Side-chain changes in a minibinder against an Amphi-Trp domain-containing protein

The target was an Amphi-Trp domain-containing protein from a SAR202 cluster bacterium, possibly a single domain of it. Its site combined a helical surface with neighbouring strands, and the binder was a 91-residue miniprotein.

Target sequence: MNTSDSNEKSKVDSEFQKYSLVGSPFKDQLKELDRLIEKTKSGTNIQIETDQENLIAIAPMKAMQGKLKCSISKSETNNWLLKLKIN

Starting design: NSEEEEEEEEEEEELLMEFLIELMLALMSNPDSFEKVLKRAKAILSPESYKKMLKLFIIVMESVEPEDPEVRERKRKSKDEVKKLLDKISQ

A model of the two together, with the target as the first chain:
């Protein structure tokens, strides 16, 4: 059975899967960032909303280590938006 | 004593990474502290680790694209300052 961890040959380009970590404790957000970085390395573009400035400070280093690009901006709710993609 | 040296190198690497994170935080949110973090890192890290931290900062900056124009300008200025520090140290 190859439904959830399938060997699918292609994936949808150009769309960001959106996640919100707002309200979670920083340590939980950091753990989730690590998981989402691994997911980005598999070819999924990821957008993360966070209320934690410290997460935004750490993300560039983790992106560099994973050979990813990250884009940082403010969301409409005045939180941070972090976009991850393969470079 | 090779074992003791490895523990000291791991501790130095962790401290280097903590200073690098502090530089990133200063860049994003508290630009007045950027110079203070650099000064502390220079005082605490070995010269080799300080130089490594500066090199990593440049590399990390190549991976981040701030969308806020004010942060973009701070990124540019900070990269230039760090490059000048690296040139001075390397010569």
């Amino acid at each position: 059975m190859n439904t959830s961890d399938s060997n699918e040959k292609s994936k949808v380009d150009s769309e960001f899967q959106k996640y919100s970590l707002v309200g979670s404790p920083f340590k939980d957000q950091l753990k989730e960032l690590d998981r989402l970085i691994e997911k980005t390395k598999s070819g999924t573009n990821i957008q993360i909303e966070t209320d934690q400035e410290n997460l935004i400070a750490i993300a560039p280093m983790k992106a560099m280590q994973g050979k990813l690009k990250c884009s940082i901006s403010k969301s409409e709710t005045n939180n941070w938006l972090l976009k991850l993609k393969i470079n | 004593n090779s074992e003791e040296e490895e523990e000291e190198e791991e501790e130095e690497e962790e401290l280097l990474m903590e200073f690098l994170i502090e530089l990133m935080l200063a860049l994003m949110s508290n630009p007045d502290s950027f110079e203070k973090v650099l000064k502390r890192a220079k005082a605490i890290l070995s010269p080799e680790s300080y130089k490594k931290m500066l090199k990593l900062f440049i590399i990390v900056m190549e991976s981040v694209e701030p969308e806020d124009p004010e942060v973009r300008e701070r990124k540019r200025k900070s990269k230039d300052e760090v490059k000048k520090l690296l040139d001075k140290i390397s010569q």

All structures and outcomes below were predicted by modelling, and none was checked by experiment. Each step was compared with the working design, the best obtained up to then. Residues belong to the binder unless assigned to the target.

Step 1. L56A and V64T were evaluated together. Leu56 in helix 3 had grazed target Met64, and Val64 in the binder's strand had packed against target Pro60, Cys70 and Ile72. The variant was predicted to bind more loosely and could not be placed confidently. A hydroxyl in that nonpolar patch may have been costly, as may shortening Leu56.

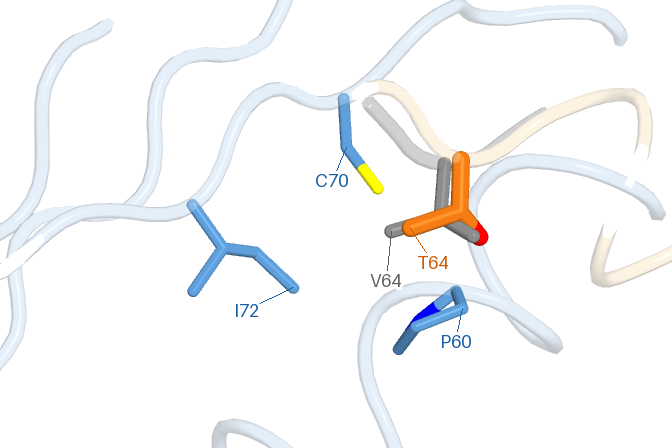
V64T laid onto the earlier pose, with the old side chain gray, the new one orange, and target Pro60, Cys70 and Ile72 blue. Throughout, dashed lines are the polar contacts of just the one model drawn; the text follows the consensus of the predictions, so the two can differ.

Step 2. I21T and V60I altered Ile21 in helix 1, which lay against target Ile58 and Met61, and Val60 in helix 3, which covered target Pro60, Met61 and Met64. Predicted affinity went down. Ile60 kept those partners, but Thr21 only brushed the helical surface, suggesting that lost hydrophobic packing contributed.

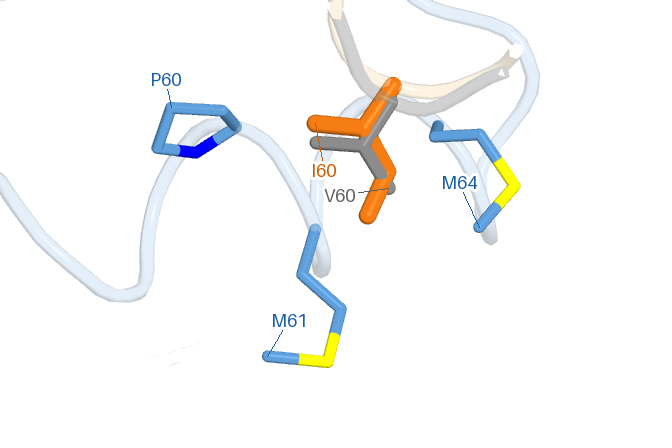
V60I with target Pro60, Met61 and Met64.

Step 3. S29M and S63G came next. Ser29 in helix 1 had hydrogen-bonded to target Glu53, while Ser63, ending helix 3, touched target Met64 and paired its backbone with target Cys70. Modelled affinity worsened, and no reliable pose emerged. Glycine may have loosened the junction between helix and strand, although Met29 could also have contributed.

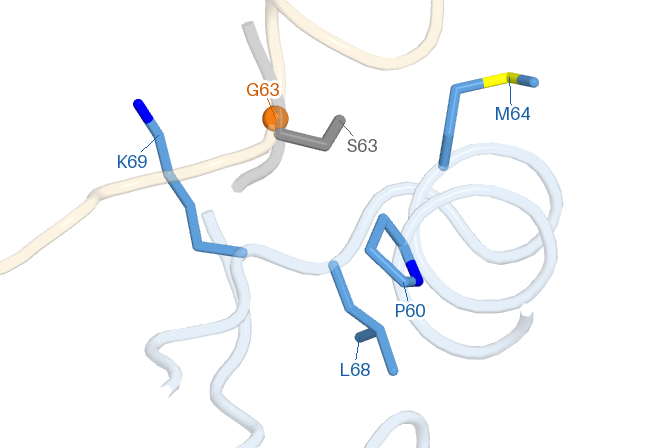
S63G with target Pro60, Met64, Leu68 and Lys69.

Step 4. L56F and P66R replaced residues in light contact with target Met64 and Ile72, respectively. For this binder, the pair was predicted to hinder binding greatly. With no dependable pose, the contacts offered no explanation.

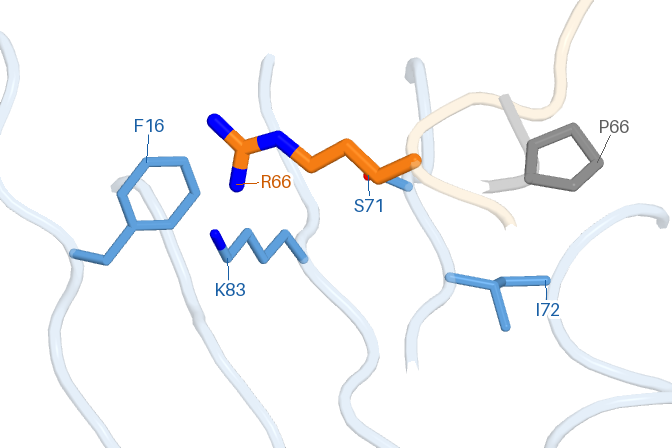
P66R laid onto the earlier pose, with target Phe16, Ser71, Ile72 and Lys83.

Step 5. M17Y and E67H changed Met17 in helix 1, which rested on target Met61, and loop residue Glu67, which hydrogen-bonded to target Ser71 and Ser73 and the backbone of target Ile72. When both were made, predicted binding fell sharply and the pose became uncertain. Losing a carboxylate suited to those serine hydroxyls was one possible cause.

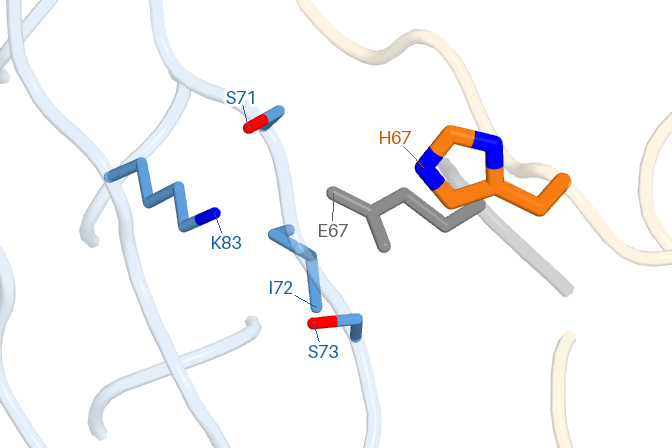
E67H with target Ser71, Ile72, Ser73 and Lys83.

Step 6. Under evaluation were M28Y and I59E, at a helix 1 residue touching target Ile72 and a helix 3 residue touching target Met64. The variant was expected to bind about as tightly as the working design and was not retained. Tyr28 additionally reached target Ile56 and Trp80, and Glu59 still met target Met64. Val64 lost target Ile72, perhaps offsetting any gain.

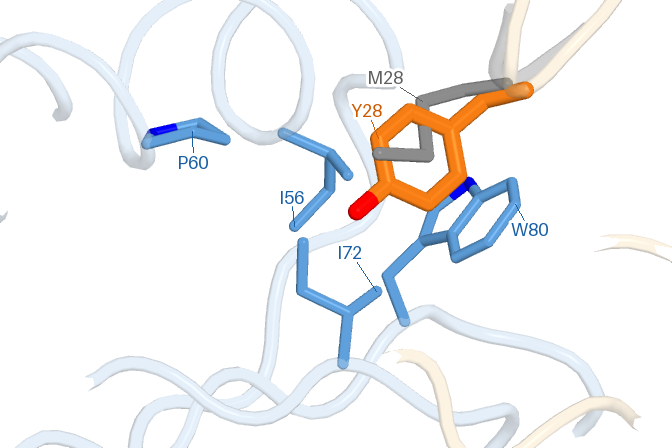
M28Y with target Ile56, Pro60, Ile72 and Trp80.

Step 7. M24K and E62L replaced Met24 in helix 1, which packed against target Ala57, and Glu62 in helix 3, whose backbone hydrogen-bonded to target Lys69. Predicted affinity dropped steeply, with no trustworthy placement. A charge facing nonpolar surface was a plausible cause, as was removing an acid near the target's lysine.

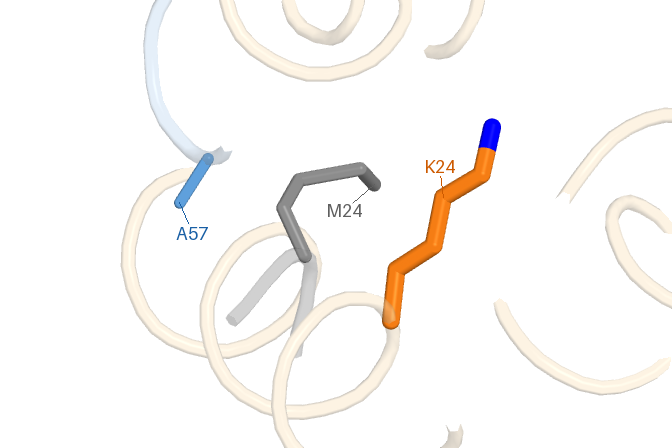
M24K laid onto the earlier pose, with target Ala57.

Step 8. M17N and S29V addressed the helix 1 contacts with target Met61 and Glu53, respectively. Computed affinity improved greatly, and this became the working design. Asn17 still touched target Met61, now joined by Leu20. Val29 gave up the hydrogen bond but packed against target Glu53 and Trp80. The added nonpolar contact may have outweighed lost hydrogen bonds, though neither change was tested alone.

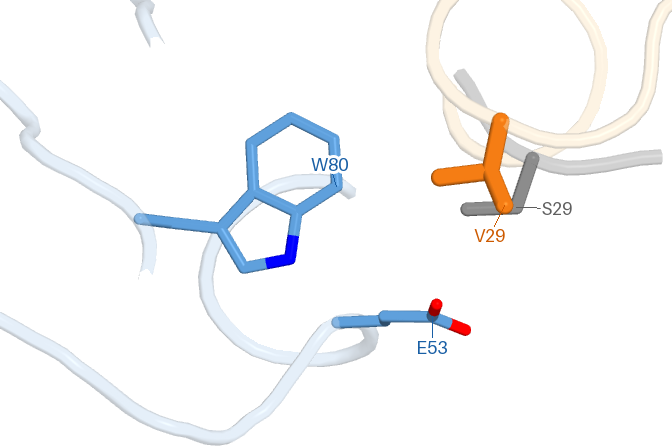
S29V with target Glu53 and Trp80.

Step 9. L20Y and E67Y replaced Leu20, on target Met61, and Glu67, which now lay against target Ser71 and Ser73, retained its backbone bond to target Ile72, and formed a salt bridge with target Lys83. The pair hindered predicted binding severely and left the pose unresolved. Tyrosine could not supply that salt bridge, and either ring may have fitted poorly.

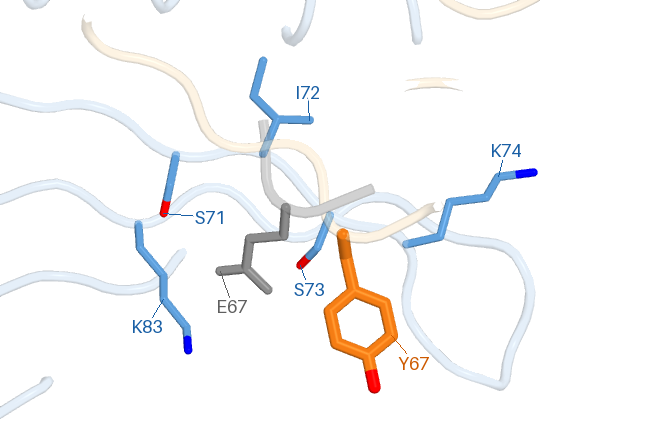
E67Y with target Ser71, Ile72, Ser73, Lys74 and Lys83.

Step 10. L25Y and M28L changed Leu25 in helix 1, against target Glu53 and Ala57, and Met28, against target Ile56 and Ile72. With both made, predicted binding went up, and they were carried forward. Each position kept its packing, Tyr25 added a hydrogen bond to target Glu53, and Ser63 gained one to the backbone of target Leu68. Tyrosine probably suited this spot by combining a nonpolar ring with a donor for the acid.

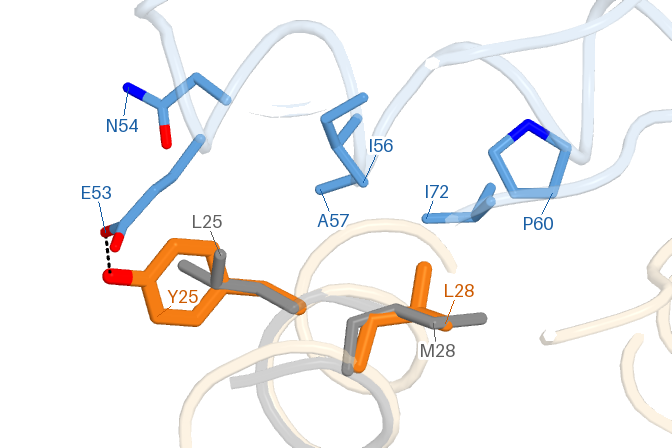
L25Y and M28L with target Glu53, Asn54, Ile56, Ala57, Pro60 and Ile72.

Step 11. I21V and S63K were assessed next. Ile21 had covered target Ala57, Ile58 and Met61, and Ser63 had touched target Met64 and bonded to the backbones of target Leu68 and Cys70. The variant was predicted to bind far more loosely. Val21 lost target Met61, and Lys63 lost the bond to target Leu68. A long, charged side chain may have suited this junction poorly.

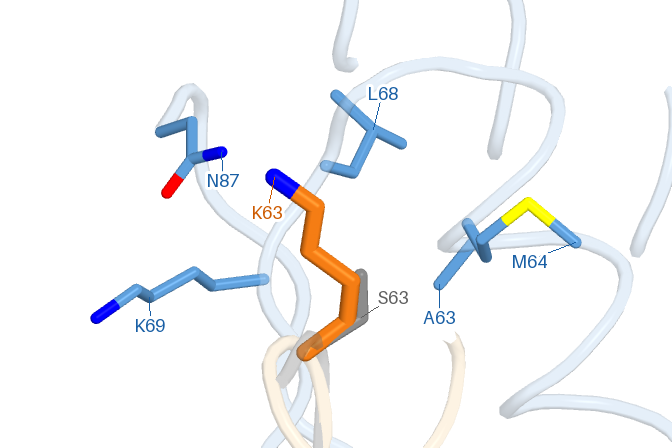
S63K with target Ala63, Met64, Leu68, Lys69 and Asn87.

Step 12. V60I and P66L altered Val60, over target Pro60, Met61 and Met64, and strand residue Pro66, which skimmed target Ile72. Predicted affinity stayed about the same, and neither was kept. Ile60 retained its partners and Leu66 packed against target Ile72, but Ser63 lost its contacts, possibly cancelling the benefit.

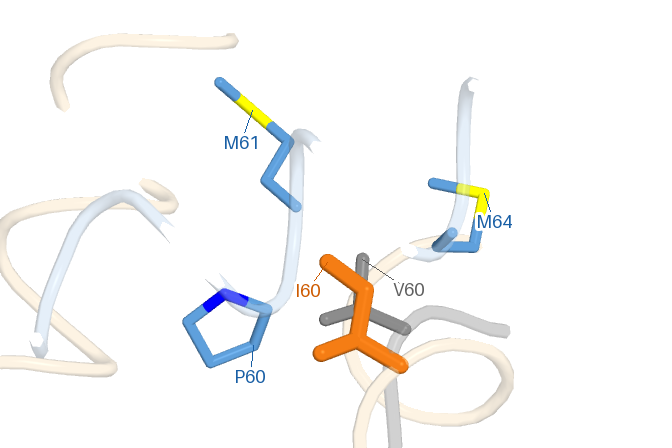
V60I with target Pro60, Met61 and Met64.

Step 13. E22G and S63K combined a change at Glu22 in helix 1, which had no persistent target contact, with one at Ser63, beside target Met64, Leu68 and Cys70. Modelled affinity worsened. Gly22 made no steady contact either, and Lys63 again lacked the bond to target Leu68. The repetition cast suspicion on lysine, although glycine could also have weakened the helix.

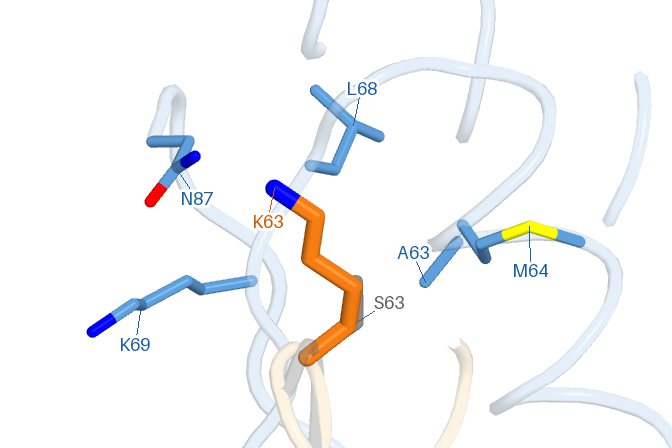
S63K with target Ala63, Met64, Leu68, Lys69 and Asn87.

Step 14. L20F and S63N replaced Leu20, on target Met61, and Ser63, by target Met64, Leu68 and Cys70. Together they were predicted to hinder binding greatly. Both new residues preserved those contacts, but Asn17 and Ile21 lost target Met61, and Ile21 also lost target Ala57. The ring may have displaced helix 1, though Asn63 could not be excluded.

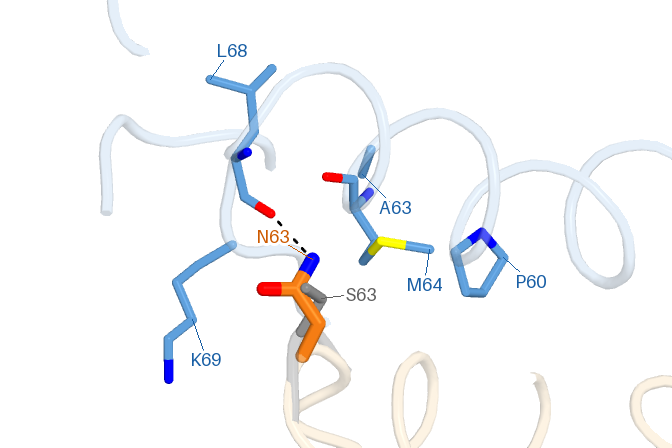
S63N with target Pro60, Ala63, Met64, Leu68 and Lys69.

Step 15. I21V and V60I changed two residues flanking target Met61. When both were made, predicted binding held roughly level, and the working design stood. Val21 lost that methionine, Ile60 kept its partners, and Ser63 lost its bond to target Leu68. This tolerance pointed to Lys63 as the likelier problem in step 11, and suggested that losing that bond was not the whole reason.

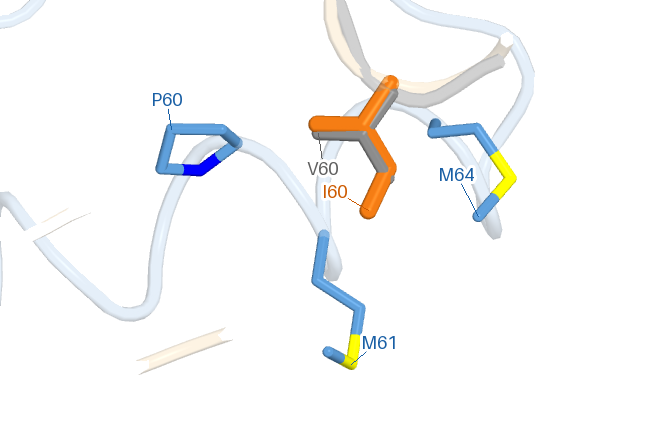
V60I with target Pro60, Met61 and Met64.

Step 16. I21F and L28Y were tested at Ile21, on target Ala57, Ile58 and Met61, and Leu28, on target Ile56 and Ile72. The resulting binder was predicted to be much weaker. Phe21 traded target Met61 for target Asn54, Tyr28 added target Trp80, and Glu65 lost its backbone bond to target Ile72. Since Tyr28 had been tolerated in step 6, Phe21 or the combined bulk may have disturbed strand pairing.

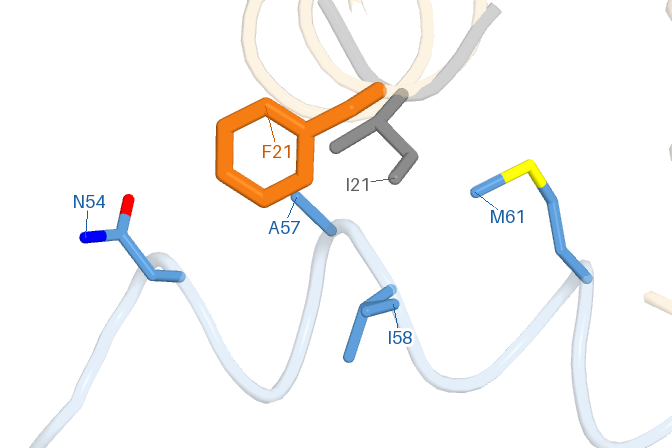
I21F with target Asn54, Ala57, Ile58 and Met61.

Step 17. L20S and L28P replaced leucines contacting target Met61 and target Ile56 and Ile72, respectively. Predicted affinity fell steeply, and no convincing pose was found. Serine offered little nonpolar surface, and proline probably distorted helix 1.

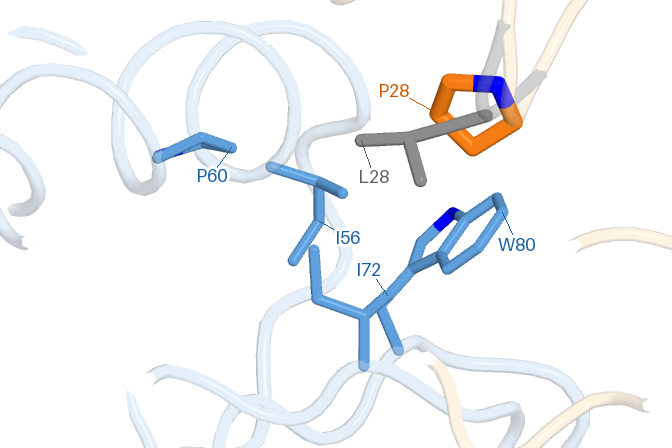
L28P laid onto the earlier pose, with target Ile56, Pro60, Ile72 and Trp80.

Step 18. L20N and E65P changed Leu20, on target Met61, and strand residue Glu65, which formed a salt bridge with target Lys69 and backbone bonds with target Cys70 and Ile72. Computed affinity worsened greatly, leaving the placement in doubt. Proline lacks both the charge and the backbone NH used there, and Asn20 may have added to the loss.

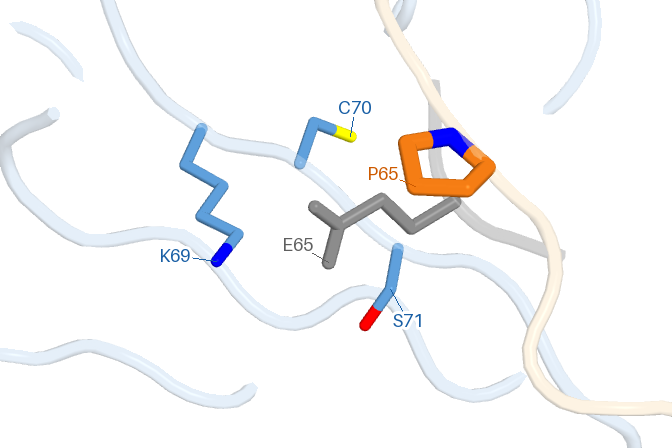
E65P with target Lys69, Cys70 and Ser71.

Step 19. M24W and I59G replaced Met24, against target Ala57 and Pro60, and Ile59, against target Met64. The pair helped predicted binding and was adopted. Trp24 kept that packing, reached target Ile72 and hydrogen-bonded to the backbone of target Ile56. Gly59 only grazed target Met64, which Leu56 now packed against. Leu28 shifted from target Ile72 to target Trp80, and Val29 lost its contacts. The indole plausibly helped by bridging the target's helix and strand, although its effect was not isolated.

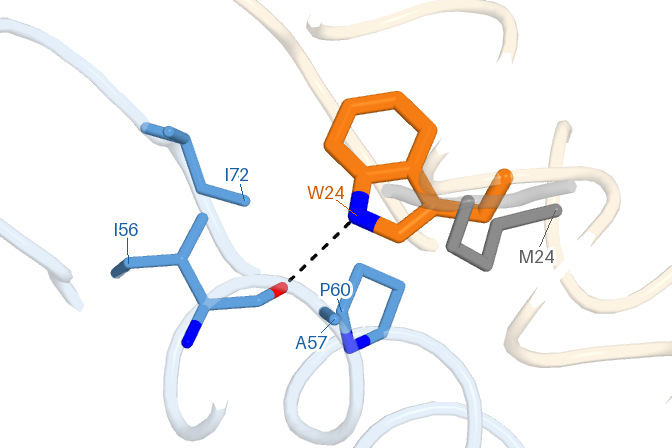
M24W with target Ile56, Ala57, Pro60 and Ile72.

The best design carried M17N, M24W, L25Y, M28L, S29V and I59G. It had a confidently modelled interface and was predicted to bind far better than the starting design.

Final design: NSEEEEEEEEEEEELLNEFLIELWYALLVNPDSFEKVLKRAKAILSPESYKKMLKLFIGVMESVEPEDPEVRERKRKSKDEVKKLLDKISQ

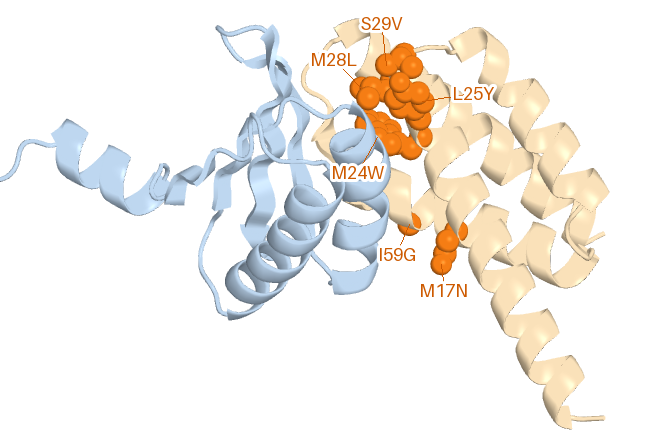
The final complex, with the target pale blue, the binder pale orange, and side chains differing from the start as orange spheres.

The predictions favored nonpolar coverage of target Ala57, Ile58, Pro60, Met61 and Met64, using leucine at binder positions 20 and 56 and isoleucine or valine at 21 and 60. They also favored packing combined with a hydrogen-bond donor, as with Trp24 near target Ile56 and Tyr25 beside target Glu53, with Leu28 against target Trp80. Along the target's strand, they favored backbone pairing with Cys70 and Ile72, supported on the binder by a small Ser63, a nonpolar Val64, an acidic Glu65 facing target Lys69, and Glu67 in the loop. Because changes came in pairs, individual preferences remained inferences. On that basis, the predictions argued against replacing Leu20, Ser63 or Glu67, placing threonine or phenylalanine at 21, threonine at 64 or lysine at 24, and introducing proline into helix 1 or at position 65.